Q: The target is FAD assembly factor SdhE from Paracoccaceae: MDSVFATGVAAAAPEASDRLKRLRLRCWRRGTREMDLILGPYADGPLGELDPDALDEFERLIEAEDQDLYRWVSAQAAPPPDLAPAVLRIRAHLGVG

The starting antibody Fv, numbered sequentially along each chain, is: VH: EVQLQESGPSLVKPSQTLSLTCSVTGDSISFNYISWIRKFPGNKLEYMGYIASDGSTYYHPSLKSRISITRDTSKNQYYLQLNSVTTEDTATYYCASITGSVWGAGTTVTVSS VL: DIVLTQSPATLSVTPGDSVSLSCRASQSVDFLFHWYQQKSHESPRLLIKYGRKLESGIPSRFSGSGSGTDFTLSINSVETEDFGMYFCQQLFSPPDTFGGGTKLEIK

Backbone model:
Amino acid sequence: MDSVFATGVAAAAPEASDRLKRLRLRCWRRGTREMDLILGPYADGPLGELDPDALDEFERLIEAEDQDLYRWVSAQAAPPPDLAPAVLRIRAHLGVG
Amino acid sequence: EVQLQESGPSLVKPSQTLSLTCSVTGDSISFNYISWIRKFPGNKLEYMGYIASDGSTYYHPSLKSRISITRDTSKNQYYLQLNSVTTEDTATYYCASITGSVWGAGTTVTVSS
Amino acid sequence: DIVLTQSPATLSVTPGDSVSLSCRASQSVDFLFHWYQQKSHESPRLLIKYGRKLESGIPSRFSGSGSGTDFTLSINSVETEDFGMYFCQQLFSPPDTFGGGTKLEIK
């Protein structure tokens, strides 16, 4: 577990660490309080454990407008199929079905 | 690890300004919002307001005319000012992360002449 | 303001009992809802976030259920360290509000 786990990039290079730090900042500073309260804690924990493909999916997901993101992660609307895996991971983090 | 600690006077006279400091140590990204909450005698909790990472604030409407929440990013400190206090402002004051996962130890402030 | 009504105000139990605490919101708060424990002379401790997600480090005897307006905190087999105050909080609509609390005390 300690020496082998998913990160954003295979090598623990400064660029990989910088990517995760920037993503955490983007999650905490979206400007919509509800989304900060959802994405911020996600970025502080589960995000850093994603494999590179899942991290890429997440980065595409957070380009969406906050209104759409909220409806998807709260299970009030279905996400686009290509974003569904990323949304389902966030729903699991929230305990939302 | 993230820690919050409140500091300030334990006794304030009516009509004065209550000034408290919240000092934050640890991962600064996790403090994008800092909230102030107080607990009155009788165990009633009141959310007073917050300051977001961009400096924007929200204040409870009942306090809006006399509350100010500010920060000094160079010191990792957040400040609460409550003007024109009365005995009804006697409470334990907490700073907390907006998620509620981290709280300071609290500081009890008595407003009395 | 969204009003959170907690019931009962006081719950007297013997260690080993299982209990449920209720919190009802005056309007829907979706899932932006948390449960806290506060013991005498301590800060609040987050137990359940988003209505049903157990916070890291909290014993599995605690669980949360509900969404919208009706939320329940359950404690299976109360232990002596569980006595104290329990508060609910909604974070859906500013101002954030707390319930009046339920005191869990030894019978």
């Amino acid at each position: 577990m300690d020496s082998v786990f998913a990160t954003g990039v295979a090598a623990a290079a400064p660029e990989a660490s910088d990517r995760l730090k920037r993503l955490r900042l983007r999650c905490w500073r979206r400007g919509t309080r509800e989304m900060d309260l959802i994405l911020g804690p996600y970025a502080d924990g589960p995000l850093g454990e994603l494999d590179p493909d899942a991290l890429d999916e997440f980065e595409r997901l957070i380009e969406a407008e906050d209104q759409d993101l909220y409806r998807w992660v709260s299970a009030q609307a279905a996400p686009p199929p290509d974003l569904a895996p990323a949304v389902l991971r966030i729903r699991a983090h929230l305990g939302v079905g | 690890e993230v820690q919050l600690q409140e500091s300030g006077p334990s006794l304030v006279k009516p009509s004065q300004t209550l000034s408290l400091t919240c000092s934050v140590t640890g991962d600064s990204i996790s403090f994008n919002y800092i909230s102030w909450i107080r607990k009155f005698p009788g165990n009633k909790l009141e959310y007073m307001g917050y300051i977001a990472s961009d400096g924007s604030t929200y204040y409870h409407p009942s306090l809006k005319s006399r509350i100010s929440i500010t920060r000094d990013t160079s010191k990792n400190q957040y400040y609460l000012q409550l003007n024109s206090v009365t005995t009804e402002d006697t409470a334990t004051y907490y700073c907390a992360s907006i998620t509620g996962s981290v709280w300071g130890a609290g500081t009890t402030v008595t407003v009395s002449s | 303001d969204i009003v959170l009504t907690q019931s009962p105000a006081t719950l007297s139990v013997t260690p080993g009992d299982s209990v449920s605490l209720s919190c009802r919101a005056s309007q829907s708060v979706d899932f932006l809802f948390h449960w806290y424990q506060q013991k005498s002379h301590e800060s609040p401790r987050l137990l359940i976030k988003y209505g049903r997600k157990l916070e890291s480090g909290i014993p599995s005897r605690f669980s949360g259920s509900g969404s919208g307006t009706d939320f329940t905190l359950s404690i299976n087999s109360v232990e002596t360290e569980d006595f104290g105050m329990y508060f609910c909080q909604q974070l859906f609509s500013p101002p954030d509000t707390f319930g009046g609390g339920t005191k869990l005390e030894i019978k």

A: All structures and binding changes here come from computer prediction, not from the lab.

Q: What does heavy Y33E do?

A: It is predicted to be damaging. The tyrosine in CDR-H1 hydrogen-bonds to target D36 and rests against it. Glutamate keeps the contact but loses the bond and puts two negative charges together, which probably explains the decline. Light L91 also loses its backbone hydrogen bond to target R33.

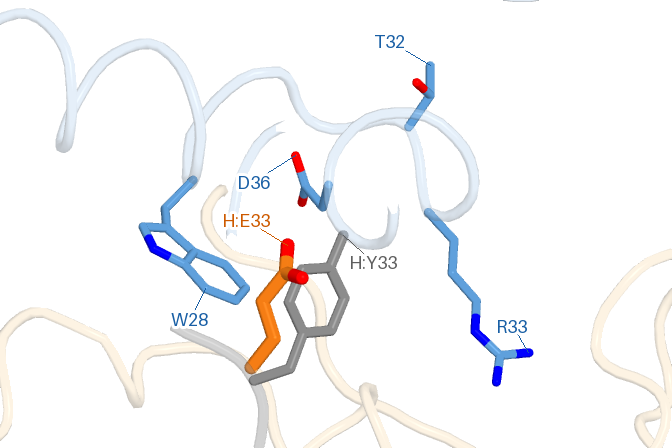
Heavy Y33E near target W28, T32, R33 and D36, with the old side chain gray, the new one orange and the target blue. In every panel, a dashed line is a polar contact in that particular model; a bond that most other predictions lack is treated as absent in the text.

Q: What about heavy S30T?

A: Predicted binding is essentially unchanged. Neither serine nor threonine at this CDR-H1 position makes a lasting contact with the target, so the extra methyl group seems to matter little. The starting sequence remains the working design.

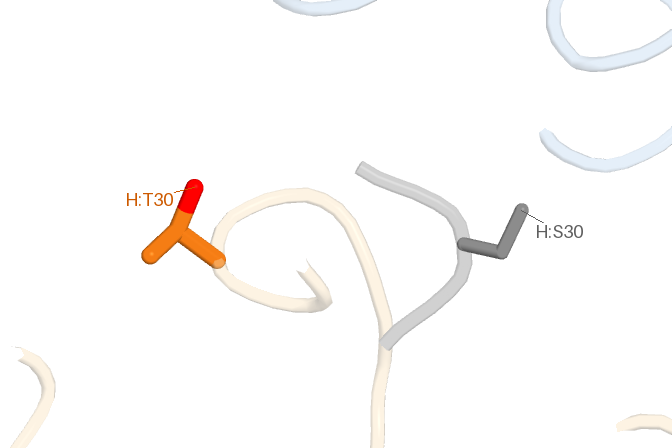
Heavy S30T, with the old binder overlaid on the new pose and no target residue close enough to draw.

Q: How does heavy I98L fare?

A: Predicted binding is improved, and this becomes the working design. Isoleucine in CDR-H3 lies against target W28 and L37, whereas leucine meets R33, D36 and L37. Heavy Y33 gains contact with target R33, and light L32 with target L37, though light L91 loses its backbone bond. Moving the side chain's branch outward may let these neighbours fit together better.

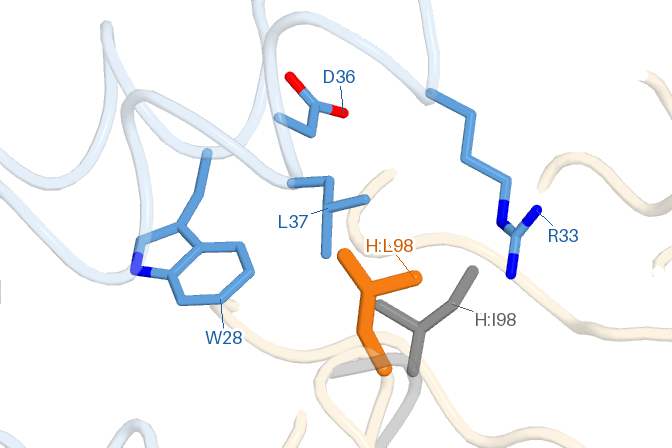
Heavy I98L among target W28, R33, D36 and L37.

Q: And heavy F31W + light D30T + light Y50F?

A: The predicted effect is negative. Heavy position 31 has no stable contact with either ring. In CDR-L1, light T30 keeps the aspartate's hydrogen bond to target Y70 but not the one to Q76. In CDR-L2, light F50 still touches target L94, but lacks the hydroxyl that bonded to the L37 backbone. Either lost bond could matter, and the edits cannot be separated.

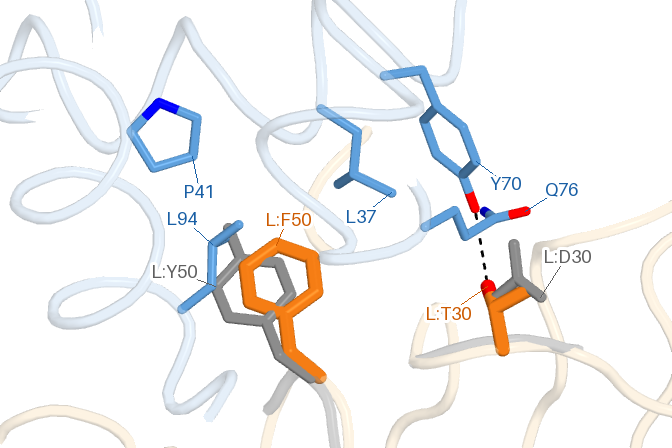
Light Y50F and D30T with target L37, P41, Y70, Q76 and L94.

Q: What happens with heavy S30G?

A: It is predicted to be tolerated, with no real gain. Serine has no persistent contact, and glycine only grazes target R24, W28 and D44. The serine side chain appears dispensable, and the working design stays the same.

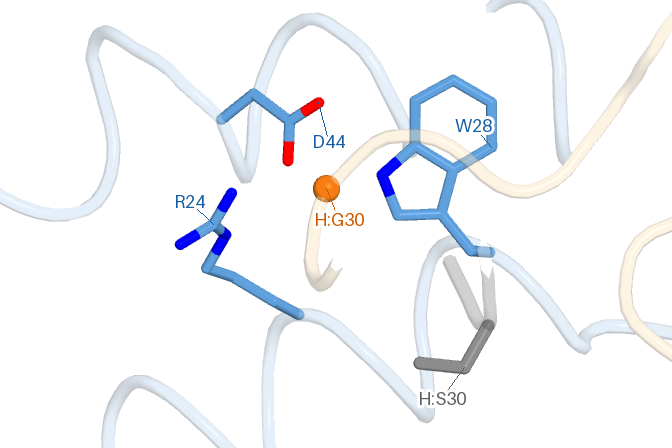
Heavy S30G near target R24, W28 and D44, with the old binder overlaid on the new pose.

Q: What does heavy T99W bring?

A: Predicted binding is sharply reduced. Threonine in CDR-H3 sits against target L37 and P41. Tryptophan keeps P41 and reaches W28, but both it and light L32 lose contact with target L37. The large ring may disturb the fit around that leucine.

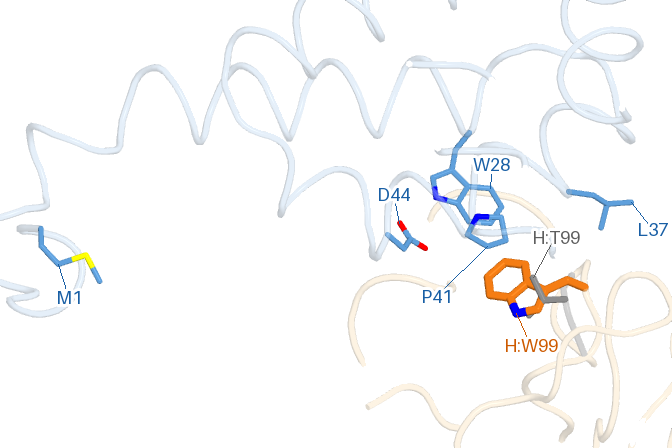
Heavy T99W with target W28, L37, P41 and D44.

Q: How about heavy N32K + L98M + T99F?

A: The combination is predicted to be damaging. Where heavy N32 only brushes target W28, lysine rests on it and forms a salt bridge with D44, but also approaches the positive R24. Heavy M98 keeps target R33 and L37 while losing D36, and heavy F99 keeps P41 while losing L37. The new salt bridge apparently does not offset the rest, though no single edit can be blamed.

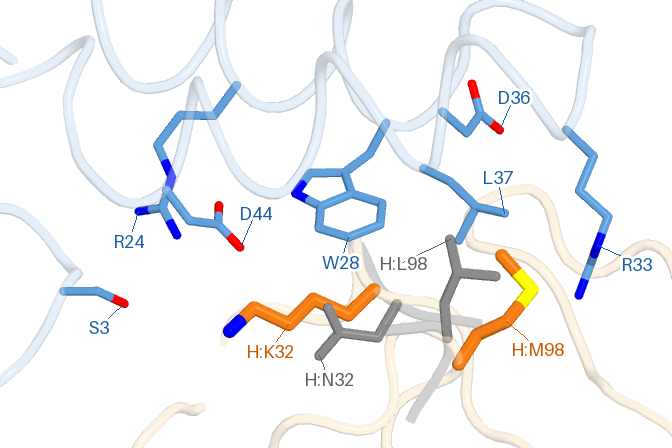
Heavy L98M and N32K with target R24, W28, R33, D36, L37 and D44.

Q: What is the result of light Y50D?

A: The predicted effect is strongly negative, and no reliable pose emerges, so the new contacts are unknown. Tyrosine hydrogen-bonds to the backbone of target L37 and lies against target L94. Aspartate is probably too short for that bond, and its charge would suit the hydrophobic surroundings poorly.

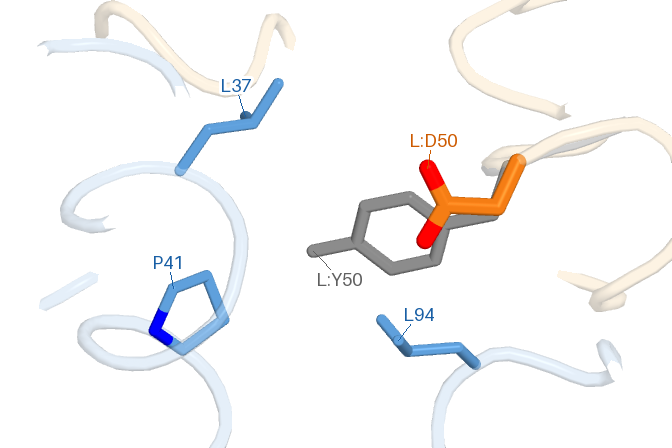
Light Y50D, overlaid on the earlier design's pose, near target L37, P41 and L94.

Q: And light E55L?

A: Predicted binding is reduced. Neither residue at this CDR-L2 position holds a contact with the target, and the only difference is that heavy F31 gains one with target W28. The contacts do not explain this result.

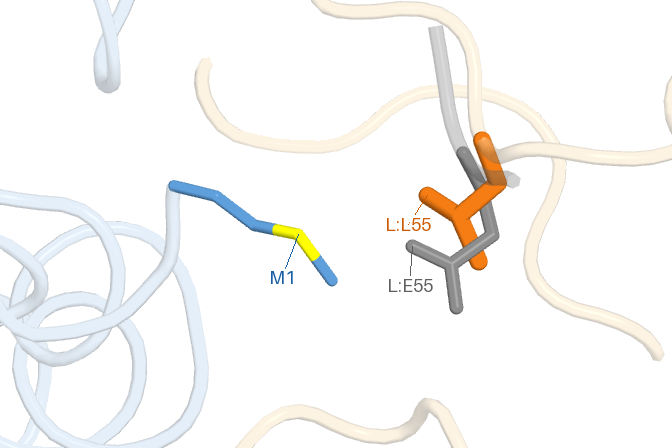
Light E55L near target M1.

Q: What does light P94L do?

A: It is predicted to be advantageous and joins heavy I98L in the working design. Proline in CDR-L3 has no regular target contact, while leucine reaches target R33, plausibly covering the hydrocarbon part of that side chain. Light L91 also regains its backbone bond to R33, and light Y50 settles against target L37, although light F31 loses contact with target Y70.

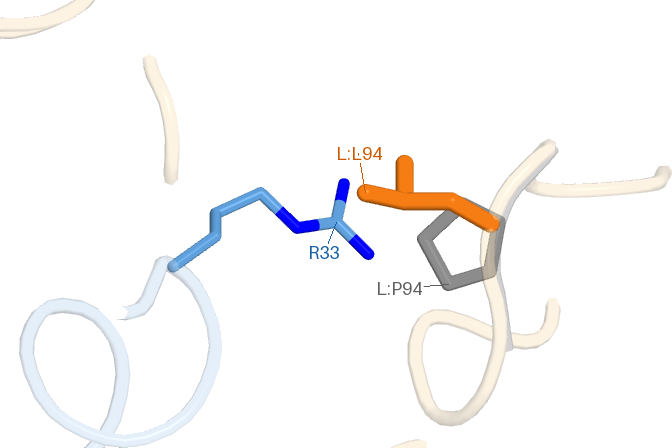
Light P94L beside target R33.

Q: How does heavy Y50L + heavy T99I + light R52P fare?

A: Predicted binding is greatly reduced. Heavy Y50 in CDR-H2 lies against target R33, which leucine hardly reaches. Heavy I99 adds target L37 to its P41 contact, and light P52 sits on target G95, which arginine only skims. Losing an aromatic ring beside R33 is a plausible cost, but the other edits may contribute.

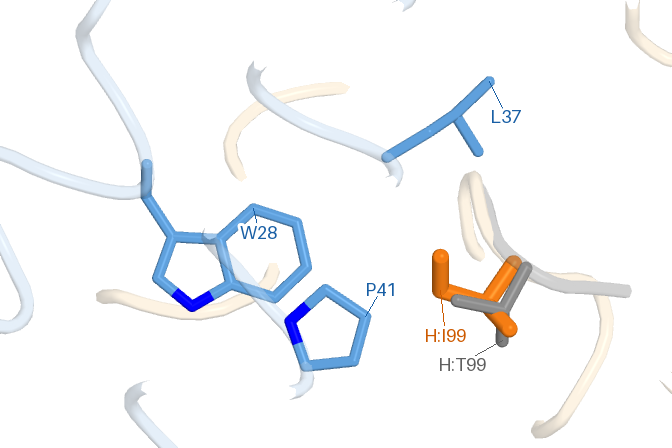
Heavy T99I with target W28, L37 and P41.

Q: What about heavy L98D?

A: The predicted effect is negative. In the working design, leucine contacts target W28, R33 and L37. Aspartate only grazes W28 and L37 and makes no salt bridge with R33, while light Y50 and L91 both lose their packing against target L37. In this variant, hydrophobic contact seems to be given up without a charge pair in return.

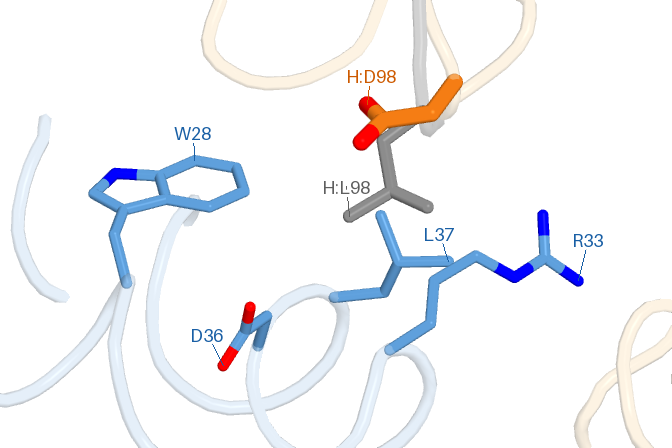
Heavy L98D among target W28, R33, D36 and L37.

Q: And heavy L98F?

A: It is predicted to be severely damaging. Phenylalanine keeps target R33 and L37 and trades W28 for D36. Heavy Y33 loses contact with target R33, and light Y50 its packing on target L37. The rigid ring may crowd its neighbours, so hydrophobicity alone does not appear to be enough.

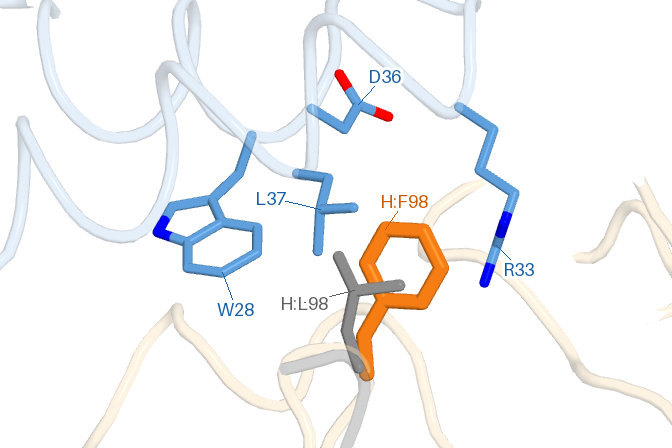
Heavy L98F among target W28, R33, D36 and L37.

Q: What happens with heavy Y33T + heavy Y50W + light K53V?

A: Predicted binding is reduced by a wide margin. Heavy T33 loses the tyrosine's contacts with target R33 and D36, including the hydrogen bond. Heavy W50 still meets target R33, and light V53 in CDR-L2 keeps target L94 but loses G95. Removing heavy Y33 is a likely contributor, given the Y33E result, but it is not isolated here.

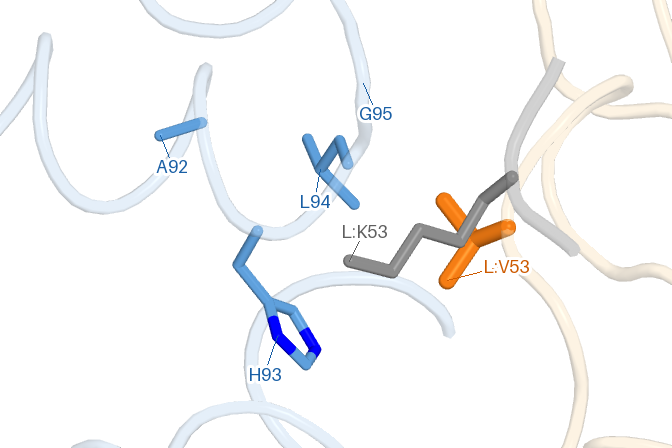
Light K53V with target A92, H93, L94 and G95.

Q: What does heavy S30T do in the present working design?

A: The predicted effect is again neutral. Neither side chain engages the target consistently, and no other contacts change. The working design still carries only heavy I98L and light P94L.

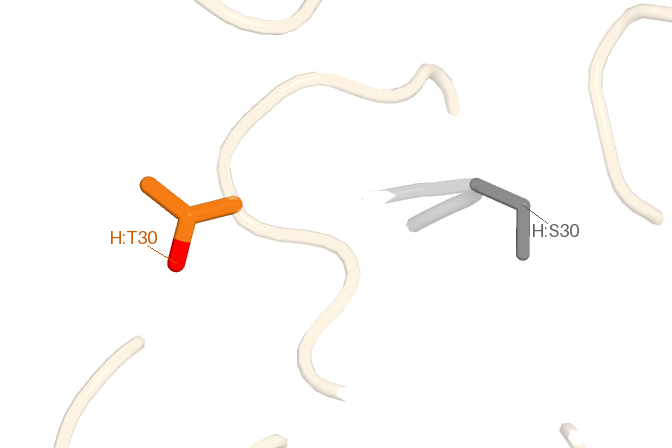
Heavy S30T, with the old binder overlaid on the new pose and no target residue within drawing range.

Q: How about heavy S30T + I34W + L98D?

A: The predicted effect is positive, and all three enter the working design. Heavy D98 gives up leucine's contact with target W28 but keeps L37 and forms a salt bridge with R33. Heavy T30 gains a backbone hydrogen bond to target R29, and heavy D27 pairs with target R24, though it also nears D44.

Heavy position 34 makes no steady target contact before or after. Since S30T alone is neutral and L98D alone is damaging in the predictions, the tryptophan may reshape the loops so that these bonds can form. That is an inference, as I34W never appears alone.

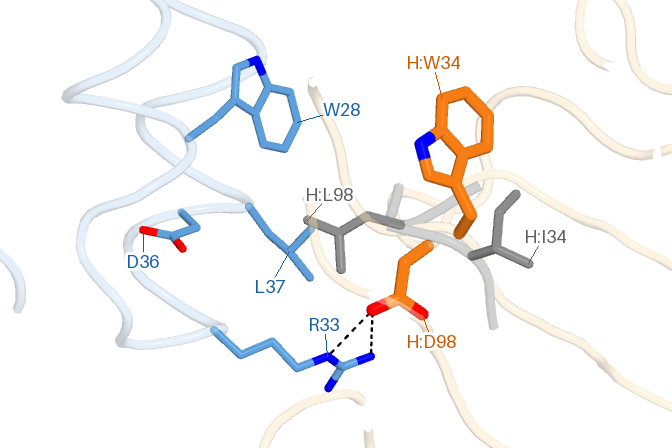
Heavy L98D and I34W with target W28, R33, D36 and L37.

Q: What does heavy N32Q do?

A: Predicted binding is about unchanged, so the edit is not carried forward. Asparagine and glutamine both rest against target W28, suggesting that this CDR-H1 position has room for a slightly longer amide.

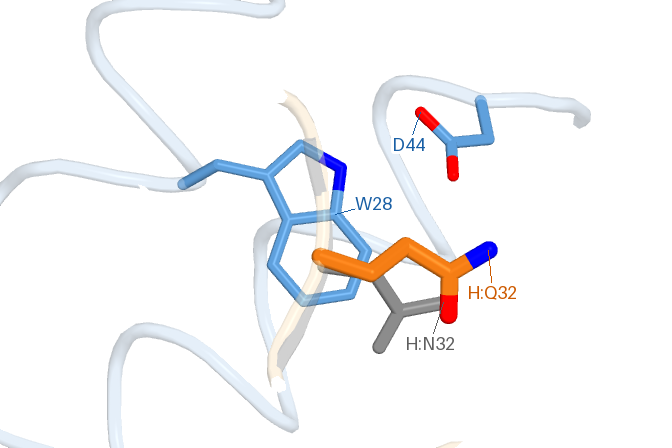
Heavy N32Q near target W28 and D44.

Q: And heavy S53Y?

A: It is predicted to be highly damaging. Serine in CDR-H2 touches target W28 and makes a backbone hydrogen bond with R29. Tyrosine instead lies against R29 and bonds to the target G31 backbone, while heavy Y33 loses target W28 and L37. Its bulk probably disrupts a close fit that the new contacts cannot replace.

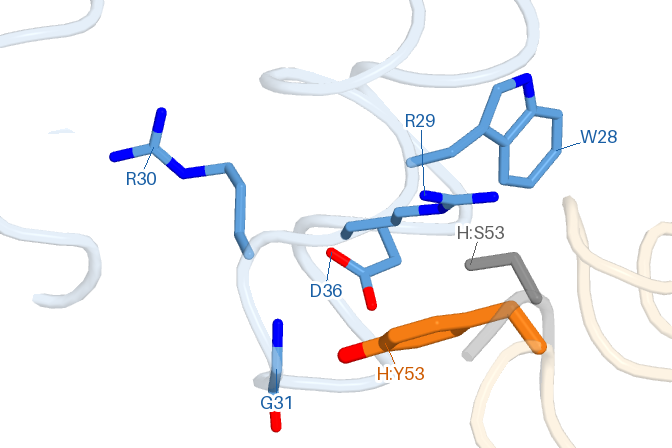
Heavy S53Y with target W28, R29, R30, G31 and D36.

Q: Which design is best overall?

A: The one with heavy S30T + I34W + I98D and light P94L. Its predicted binding is greatly improved over the start, and its modelled interface is confident: VH: EVQLQESGPSLVKPSQTLSLTCSVTGDSITFNYWSWIRKFPGNKLEYMGYIASDGSTYYHPSLKSRISITRDTSKNQYYLQLNSVTTEDTATYYCASDTGSVWGAGTTVTVSS VL: DIVLTQSPATLSVTPGDSVSLSCRASQSVDFLFHWYQQKSHESPRLLIKYGRKLESGIPSRFSGSGSGTDFTLSINSVETEDFGMYFCQQLFSLPDTFGGGTKLEIK

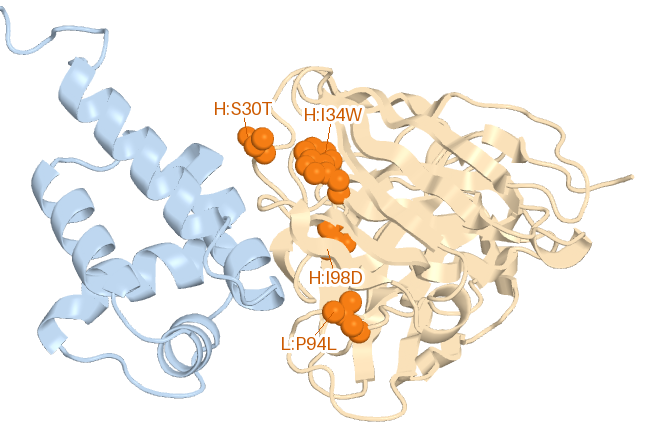
The final complex, with the target pale blue, the binder pale orange and side chains that differ from the start as orange spheres.

Q: What does this target want from a binder?

A: The predictions favor surrounding target R33 with both packing and negative charge: heavy Y33, heavy Y50 and light L94 lie against it, while light D96 and heavy D98 form salt bridges. Aspartate at heavy 98 is favored only alongside T30 and W34; without them, leucine does best among the residues tried.

They also favor tyrosines that both pack and hydrogen-bond, with heavy Y33 bonding to target D36 and light Y50 to the target L37 backbone. Light D30 adds bonds to target Y70 and Q76, and light F31 and K53 cover the region around target L94, though none of these three is varied alone.

The predictions disfavor an acid in place of either of those tyrosines, large rings at heavy 53, 98 and 99, and leucine at light 55. Heavy 30 tolerates the small residues tried, and heavy 32 accepts either amide.